Editing a minibinder against a Lactococcus tRNA methyltransferase

The starting design is a helical minibinder of 84 residues: MTEEERILLEEAKELVEAYYQVGRRILGKSSLEKMEGFFREYDALKEAADAGEVNAYQLQDRFSDIAIKYLTPEEIDEQFAQAA

Its target is a putative tRNA (cytidine(34)-2'-O)-methyltransferase from Lactococcus lactis subsp. cremoris: MNHIALFEPRIHFNTGNIARTCAATNTVLHLIEPFGFEISDKHLKRAGLDYWDKVNIVYHKNLQDFMNSIADGGQLYLVSKFAEHVYSDVDYSDDKKDHYFLFGREDTGLPEEFMHEHRDECIRIPMNDEHVRSLNLSNCACMIVYEALKQQEFRGLELVHTYEKDKLK

Structure prediction before any mutation:
Amino acid sequence: MNHIALFEPRIHFNTGNIARTCAATNTVLHLIEPFGFEISDKHLKRAGLDYWDKVNIVYHKNLQDFMNSIADGGQLYLVSKFAEHVYSDVDYSDDKKDHYFLFGREDTGLPEEFMHEHRDECIRIPMNDEHVRSLNLSNCACMIVYEALKQQEFRGLELVHTYEKDKLK
Amino acid sequence: MTEEERILLEEAKELVEAYYQVGRRILGKSSLEKMEGFFREYDALKEAADAGEVNAYQLQDRFSDIAIKYLTPEEIDEQFAQAA
């Protein structure tokens, strides 16, 4: 089972886009308090983020509560632009394992001490560091979960579309 | 304004601009009157953001209010799909 975990997310449009990705991929979404926004029906509807009902969302009061919730034999990955391991060099292919991809705050990232404790679990998306400071959080989450899914052969997803109107026929 | 608050506001401004551009395109196909109203309210919000009068949360919340006023739920969903 794939899991995306957001540490103290600040930009609800990012969280909403990630929820859409989770709905499309049967990925569990973990939200670690405190948030920089309100989780209300009014706010979600205003942003067009009605995928909330399609996602298994787990709320955690803090980082320790999230860590205590990790399934036995589950694997944790910290997504960081400072990481030494390239995300695509890591083996996610065992879909009987729970894979937890933890992302930091949009402004400050993950706590530095926590990243040091989990240094061997940090993964990086390669980018041109001279051109950008970082990639958008929702783009990062999408890239990583789809790499894991590709290695898992997209099991549980539709490889052939099921739409009534086929614009390619 | 702290450095953290500035980072978040700049990211929110980029996201809101992207959503605005798609919404404007959608409205331009269906109602020029709605498109002009959407532009006017967006432009006022953008000016407030540039002046430091709203934070990242307020910018997103107020933009969502504007989007609901001019776009249907289906058009809002398309707006986010195309901007993402």

The structures here are computed models, so every effect on binding is a prediction, not a measurement.

The binder meets the target with three helices. On helix 1, L8 lies against target loop residues R10, I11, E106 and D107, while E11 hydrogen-bonds to target N14 and N136. Binder L15, V16 and Y19 gather around target F13, joined by Q60 and F63 from helix 3. Binder D61 and D65 form salt bridges with target R46, and D77 on helix 4 pairs with target R20. Each new design is built on the best so far, called the incumbent.

1. The first design is A12→V/Y20→F/V22→A/P73→D. Of these binder residues, A12 on helix 1 grazes target I11, and the others make no lasting contact. True or false: compared with the starting design, these edits change predicted binding very little? Result: False; predicted binding improves greatly, and all four edits pass into the new incumbent. V12 packs against target I11, and D73 on helix 4 forms a salt bridge with target K45. A fuller hydrophobic contact and a matched charge are both plausible reasons, but no single edit can be credited.

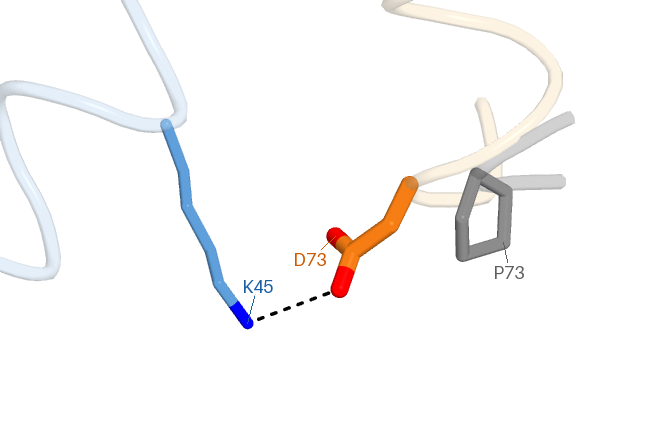
P73→D beside target K45, with the old side chain in gray, the new one in orange and the target in blue. Dashes in these pictures mark polar contacts in a single prediction; only those that persist from model to model count as bonds in the text.

2. In E4→T/F80→A, E4 on helix 1 starts against target D107 and T108, and F80 on helix 4 against target F13, N17, A47 and G48. Is this design predicted to bind less well than the incumbent? Result: Yes, less well, and it is set aside. T4 keeps only target T108, A80 just brushes target N17 and R20, and binder E11 loses its hydrogen bond to target N14. Shrinking both side chains probably removes too much packing.

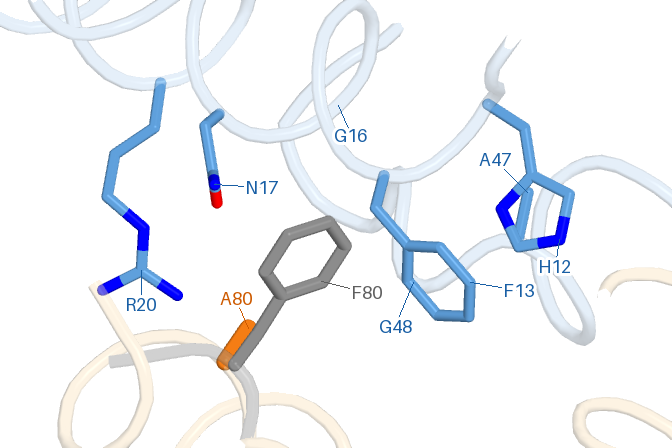
F80→A among target residues including F13, N17, A47 and G48.

3. Next comes I68→P/D77→N. I68 on helix 3 rests on target R46, while D77 pairs with target R20, touches target Y51 and lies near the like charge of target D50. Is this a poorer predicted binder than the incumbent? Result: No, an equivalent one, and the incumbent stays. P68 still touches target R46, and N77 hydrogen-bonds to target D50. Easing the repulsion there may offset the lost salt bridge.

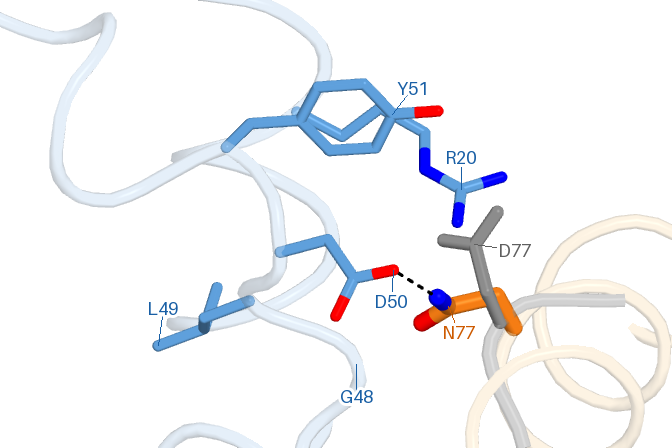
D77→N with target R20 and the stretch from G48 to Y51.

4. Q60→W/D65→E/I68→F/A81→Q falls mostly on helix 3. Q60 hydrogen-bonds to the backbone of target R10, H12 and G36, D65 and I68 meet target R46, and A81 skims target R20. Which is predicted to bind more strongly, this design or the incumbent? Result: The incumbent, by far. The design cannot be placed reliably on the target, so its contacts are unknown. Bulky tryptophan may be unable to replace the glutamine's hydrogen bonds, though the other edits could contribute.

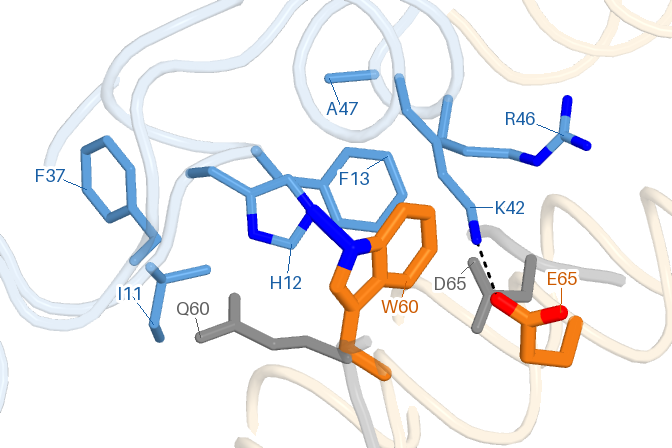
Q60→W/D65→E with target residues including H12, F13 and R46.

5. D77→M puts an uncharged, flexible side chain in place of the aspartate between target R20, D50 and Y51. True or false: compared with the incumbent, this edit changes modelled binding very little? Result: True, and it is not kept. M77 lies against target D50 and Y51, and its backbone still hydrogen-bonds to target R20. The charge appears dispensable, perhaps because packing and reduced repulsion compensate.

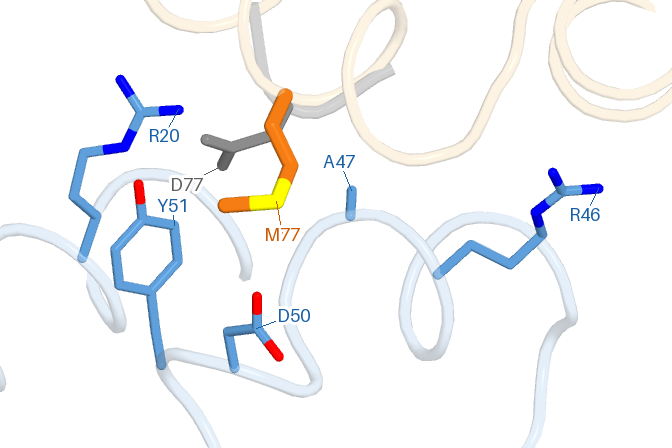
D77→M with target residues including R20, D50 and Y51.

6. Y19→F removes a hydroxyl from helix 1, where the tyrosine leans on target F13 and hydrogen-bonds to target N17. Is this design expected to bind less well than the incumbent? Result: No, about as well, so Y19 stays. F19 loses the hydrogen bond but keeps its ring against target F13. The bond seems to add little, as often happens when water can satisfy the same polar groups.

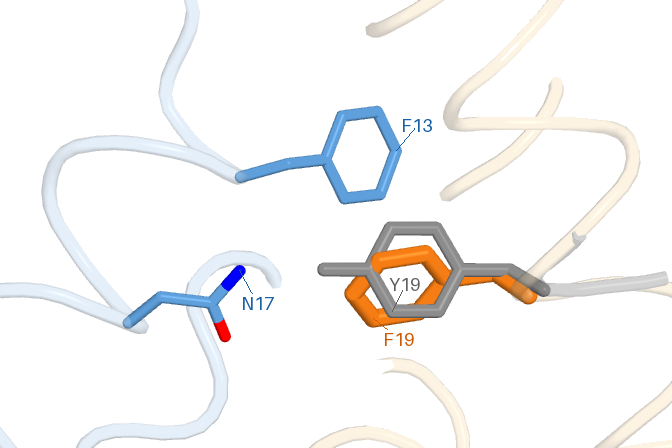
Y19→F beside target F13 and N17.

7. F80→I exchanges the ring that covers target F13, N17, A47 and G48 for a smaller, branched side chain. Is this a poorer predicted binder than the incumbent? Result: No, a comparable one, and F80 remains. I80 only grazes target N17, R20 and R46, while binder D61 gains a salt bridge to target K42 and a hydrogen bond to target H43. Either such adjustments cover the loss or the ring contributes less than its contacts suggest.

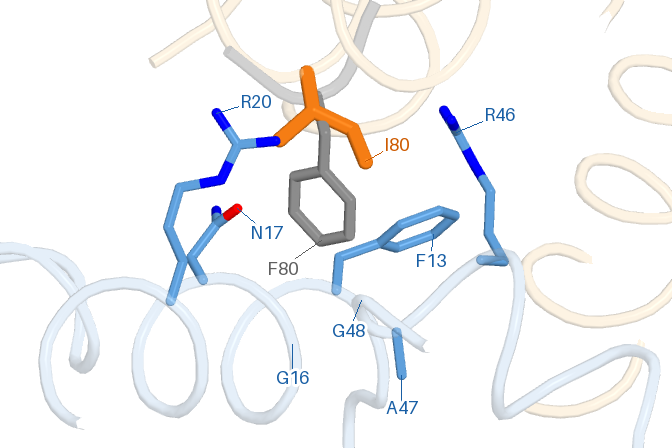
F80→I with target residues including F13, N17, R20 and R46.

8. A84→S adds a hydroxyl to the binder's terminal residue, which lightly touches target N17. Which binds more strongly in the models, this design or the incumbent? Result: Neither; they look equivalent, and the edit is dropped. S84 hydrogen-bonds to target N17, while binder D73 loses its salt bridge with target K45. These changes may cancel, or a bond at a mobile chain end may be worth little.

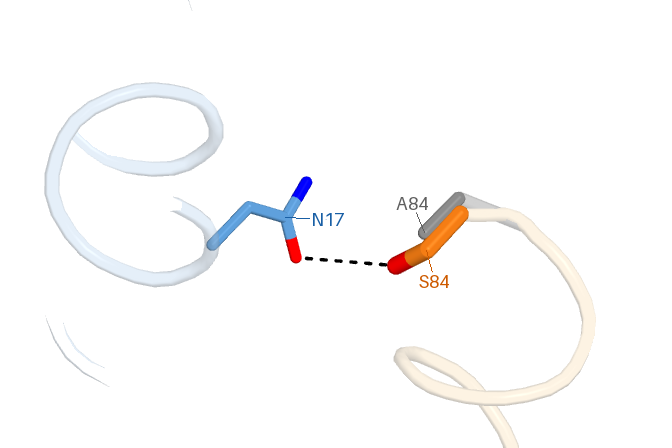
A84→S beside target N17.

9. Y57→W/Q60→L alters neighbouring turns of helix 3. Y57 rests on target R10 and G36, and Q60 bonds to the nearby target backbone while touching target H12 and F13. True or false: these edits leave predicted binding close to the incumbent's? Result: False; predicted binding deteriorates sharply, and both are discarded. No dependable binding arrangement emerges. Leucine's side chain cannot form hydrogen bonds, which again points toward Q60, although the larger ring at position 57 could also be responsible.

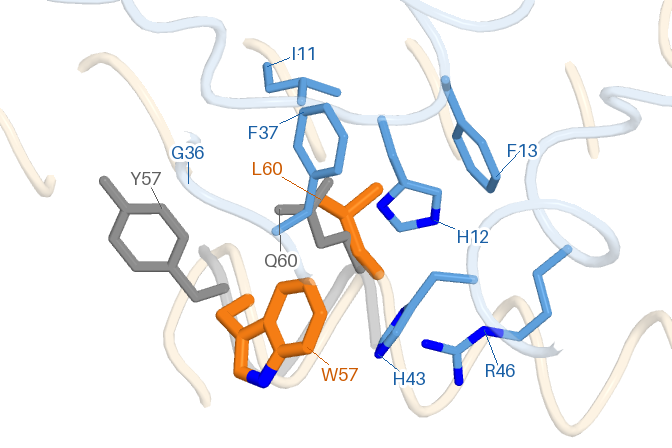
Y57→W/Q60→L with target residues including H12, F13, G36 and F37.

10. E11→N/S64→D/D73→Q/A81→E redistributes charge over three helices. E11 hydrogen-bonds to target N14 and N136, S64 bonds to target H12 and touches target R46, D73 pairs with target K45, and A81 brushes target R20. Is this design predicted to bind less well than the incumbent? Result: Yes, far less well, and the incumbent stands. Its placement is too uncertain to read contacts from. The shorter asparagine may fall short of E11's partners, but four simultaneous edits leave the cause open.

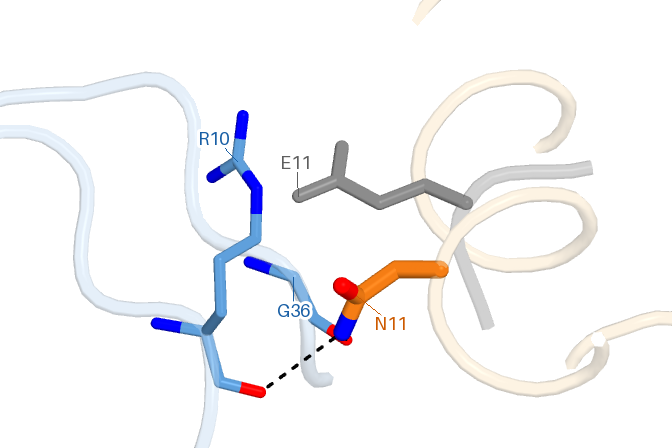
E11→N with target R10 and G36, the old binder overlaid on the new pose.

11. D65→E, now on its own, lengthens the helix 3 side chain that forms a salt bridge with target R46. Is this a poorer predicted binder than the incumbent? Result: Yes, slightly poorer, so D65 stays. E65 hydrogen-bonds to target H43 instead, and binder E11 loses its bond to target N136. The extra length may disturb the wider fit. The missing salt bridge is a weaker explanation, since designs 5 and 7 also lose it at no evident cost.

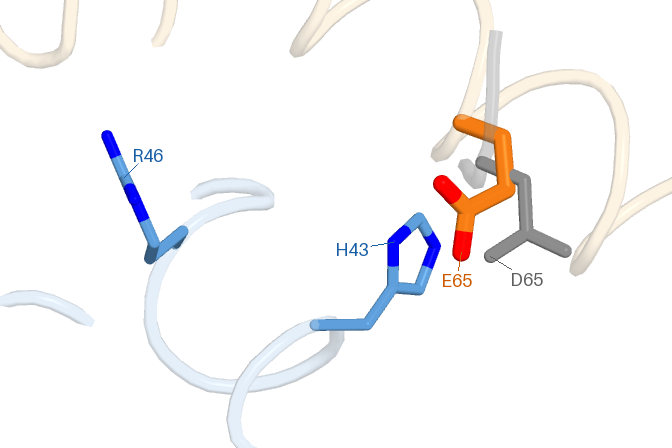
D65→E with target H43 and R46.

12. F63→Y adds a hydroxyl to the helix 3 ring that sits against target F13. Which is expected to bind more strongly, this design or the incumbent? Result: The design appears slightly stronger in the model and becomes the incumbent. Y63 keeps the same partner and gains no hydrogen bond to the target, so the contacts do not explain the improvement.

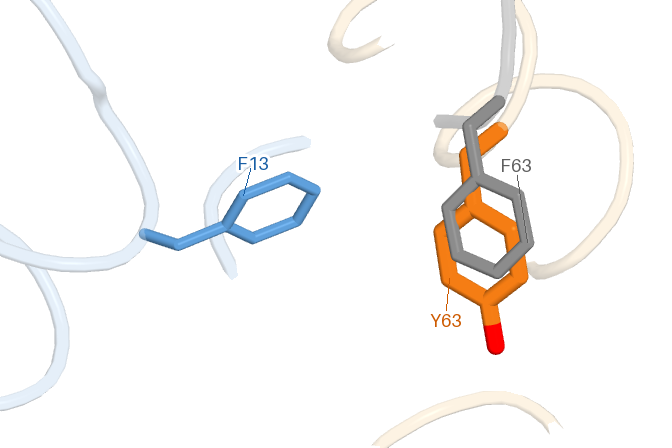
F63→Y beside target F13.

13. In T2→S/D61→I, T2 is a loop residue with no regular target partner, and D61 on helix 3 only skims target H12, H43 and R46. True or false: compared with the incumbent, these edits change computed binding very little? Result: False; computed binding deteriorates, and neither is kept. I61 presses against target H43, while binder Y57 leaves target R10 and G36 for target F37. A branched hydrophobic residue in this polar patch may shift how helix 3 sits.

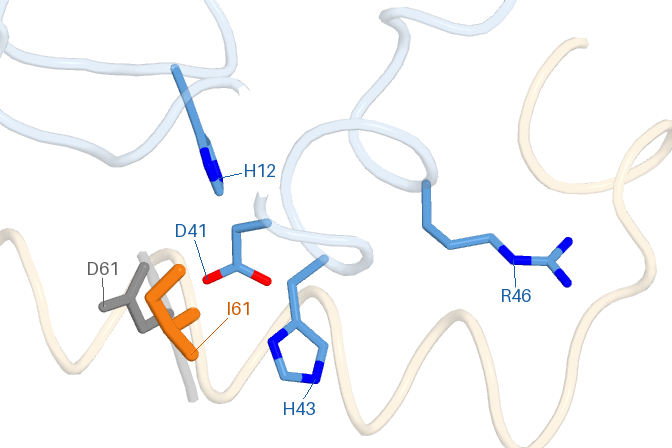
D61→I with target H12, D41, H43 and R46.

14. The next design is Y57→P/D77→I/F80→Y/A81→D. Y57 lies on target R10 and G36, D77 engages target R20 and Y51, F80 covers target F13, A47 and G48, and A81 grazes target R20. Is it predicted to bind less well than the incumbent? Result: Yes, much less well, and it is set aside. D81 pairs with target R20, Y80 bonds to the backbone of target A47, and I77 touches target D50. However, P57 hardly reaches target G36, and helix 1 loses packing against target E106 and D107. Proline, which removes the ring and can strain a helix, is a plausible but unproven cause.

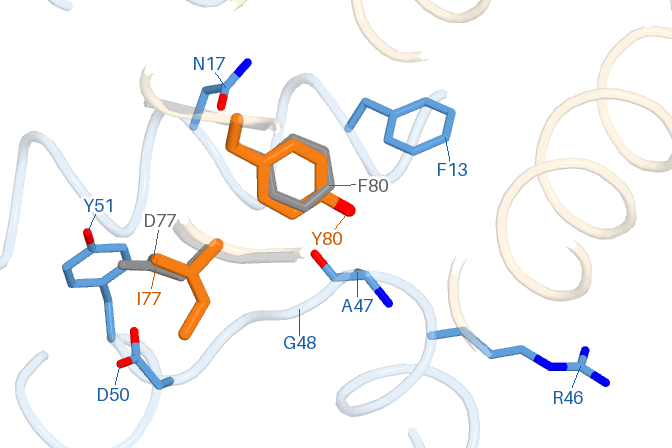
D77→I/F80→Y with target residues including F13, A47, D50 and Y51.

15. E11→L/L15→Q/D65→E/I68→L swaps the polar and hydrophobic roles of two helix 1 positions. E11 bonds to target N14 and N136, and L15 touches target F13. On helix 3, D65 pairs with target R46, and I68 rests on target K45 and R46. Is this a poorer predicted binder than the incumbent? Result: Yes, far poorer, and no edit is kept. E65 and L68 retain their partners, but L11 merely lies against target E106, and Q15 turns to target I11 and N14. Its new hydrogen bond to target N14 probably cannot replace those of the glutamate.

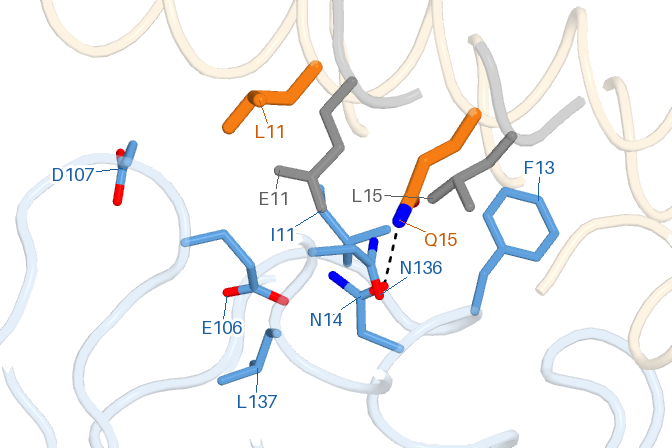
E11→L/L15→Q with target residues including F13, N14, E106 and N136.

16. D43→N/A67→M changes two binder residues, on helices 2 and 3, that have no consistent contact with the target. Which is predicted to bind more strongly, this design or the incumbent? Result: The design appears slightly stronger in the model, and both edits are kept. N43 still has no steady partner, but M67 reaches target R46. Methionine suits the hydrocarbon stem of an arginine and may explain the gain, though it is not tested alone.

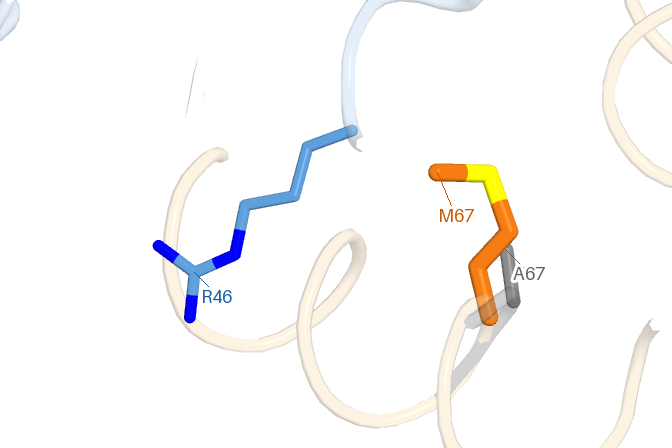
A67→M beside target R46.

The best design overall is design 16, carrying A12→V/Y20→F/V22→A/D43→N/F63→Y/A67→M/P73→D. It has a confidently modelled interface and is predicted to bind far better than the starting design.

Its sequence is: MTEEERILLEEVKELVEAYFQAGRRILGKSSLEKMEGFFREYNALKEAADAGEVNAYQLQDRYSDIMIKYLTDEEIDEQFAQAA

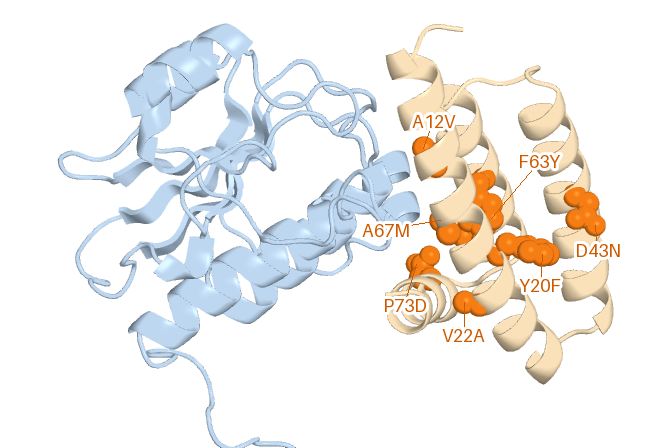
The final complex, with the target in pale blue, the binder in pale orange and side chains that differ from the start as orange spheres.

For this target, the predictions favor hydrophobic cover over its I11 and F13, framed by well-placed hydrogen bonds. Binder L8 and V12 cover the first, and V16, Y19 and F80 the second, with tyrosine slightly preferred to phenylalanine at nearby position 63. They also favor keeping glutamate at binder position 11 for target N14 and N136, glutamine at 60 for the target's backbone, and tyrosine at 57 against target R10 and G36. Every design that replaces one of these three fares far worse, though always alongside other edits.

Around target R46, the models prefer the short acid D65, with M67 and I68 packed alongside. There is more freedom elsewhere on the binder: position 19 accepts phenylalanine, 77 accepts asparagine or methionine, and 80 accepts isoleucine. The predictions argue against lengthening D65 and, less directly, against isoleucine at 61 or trimming E4 and F80 together. Above all, they discourage trading the polar side chains of E11 and Q60 for hydrophobic ones.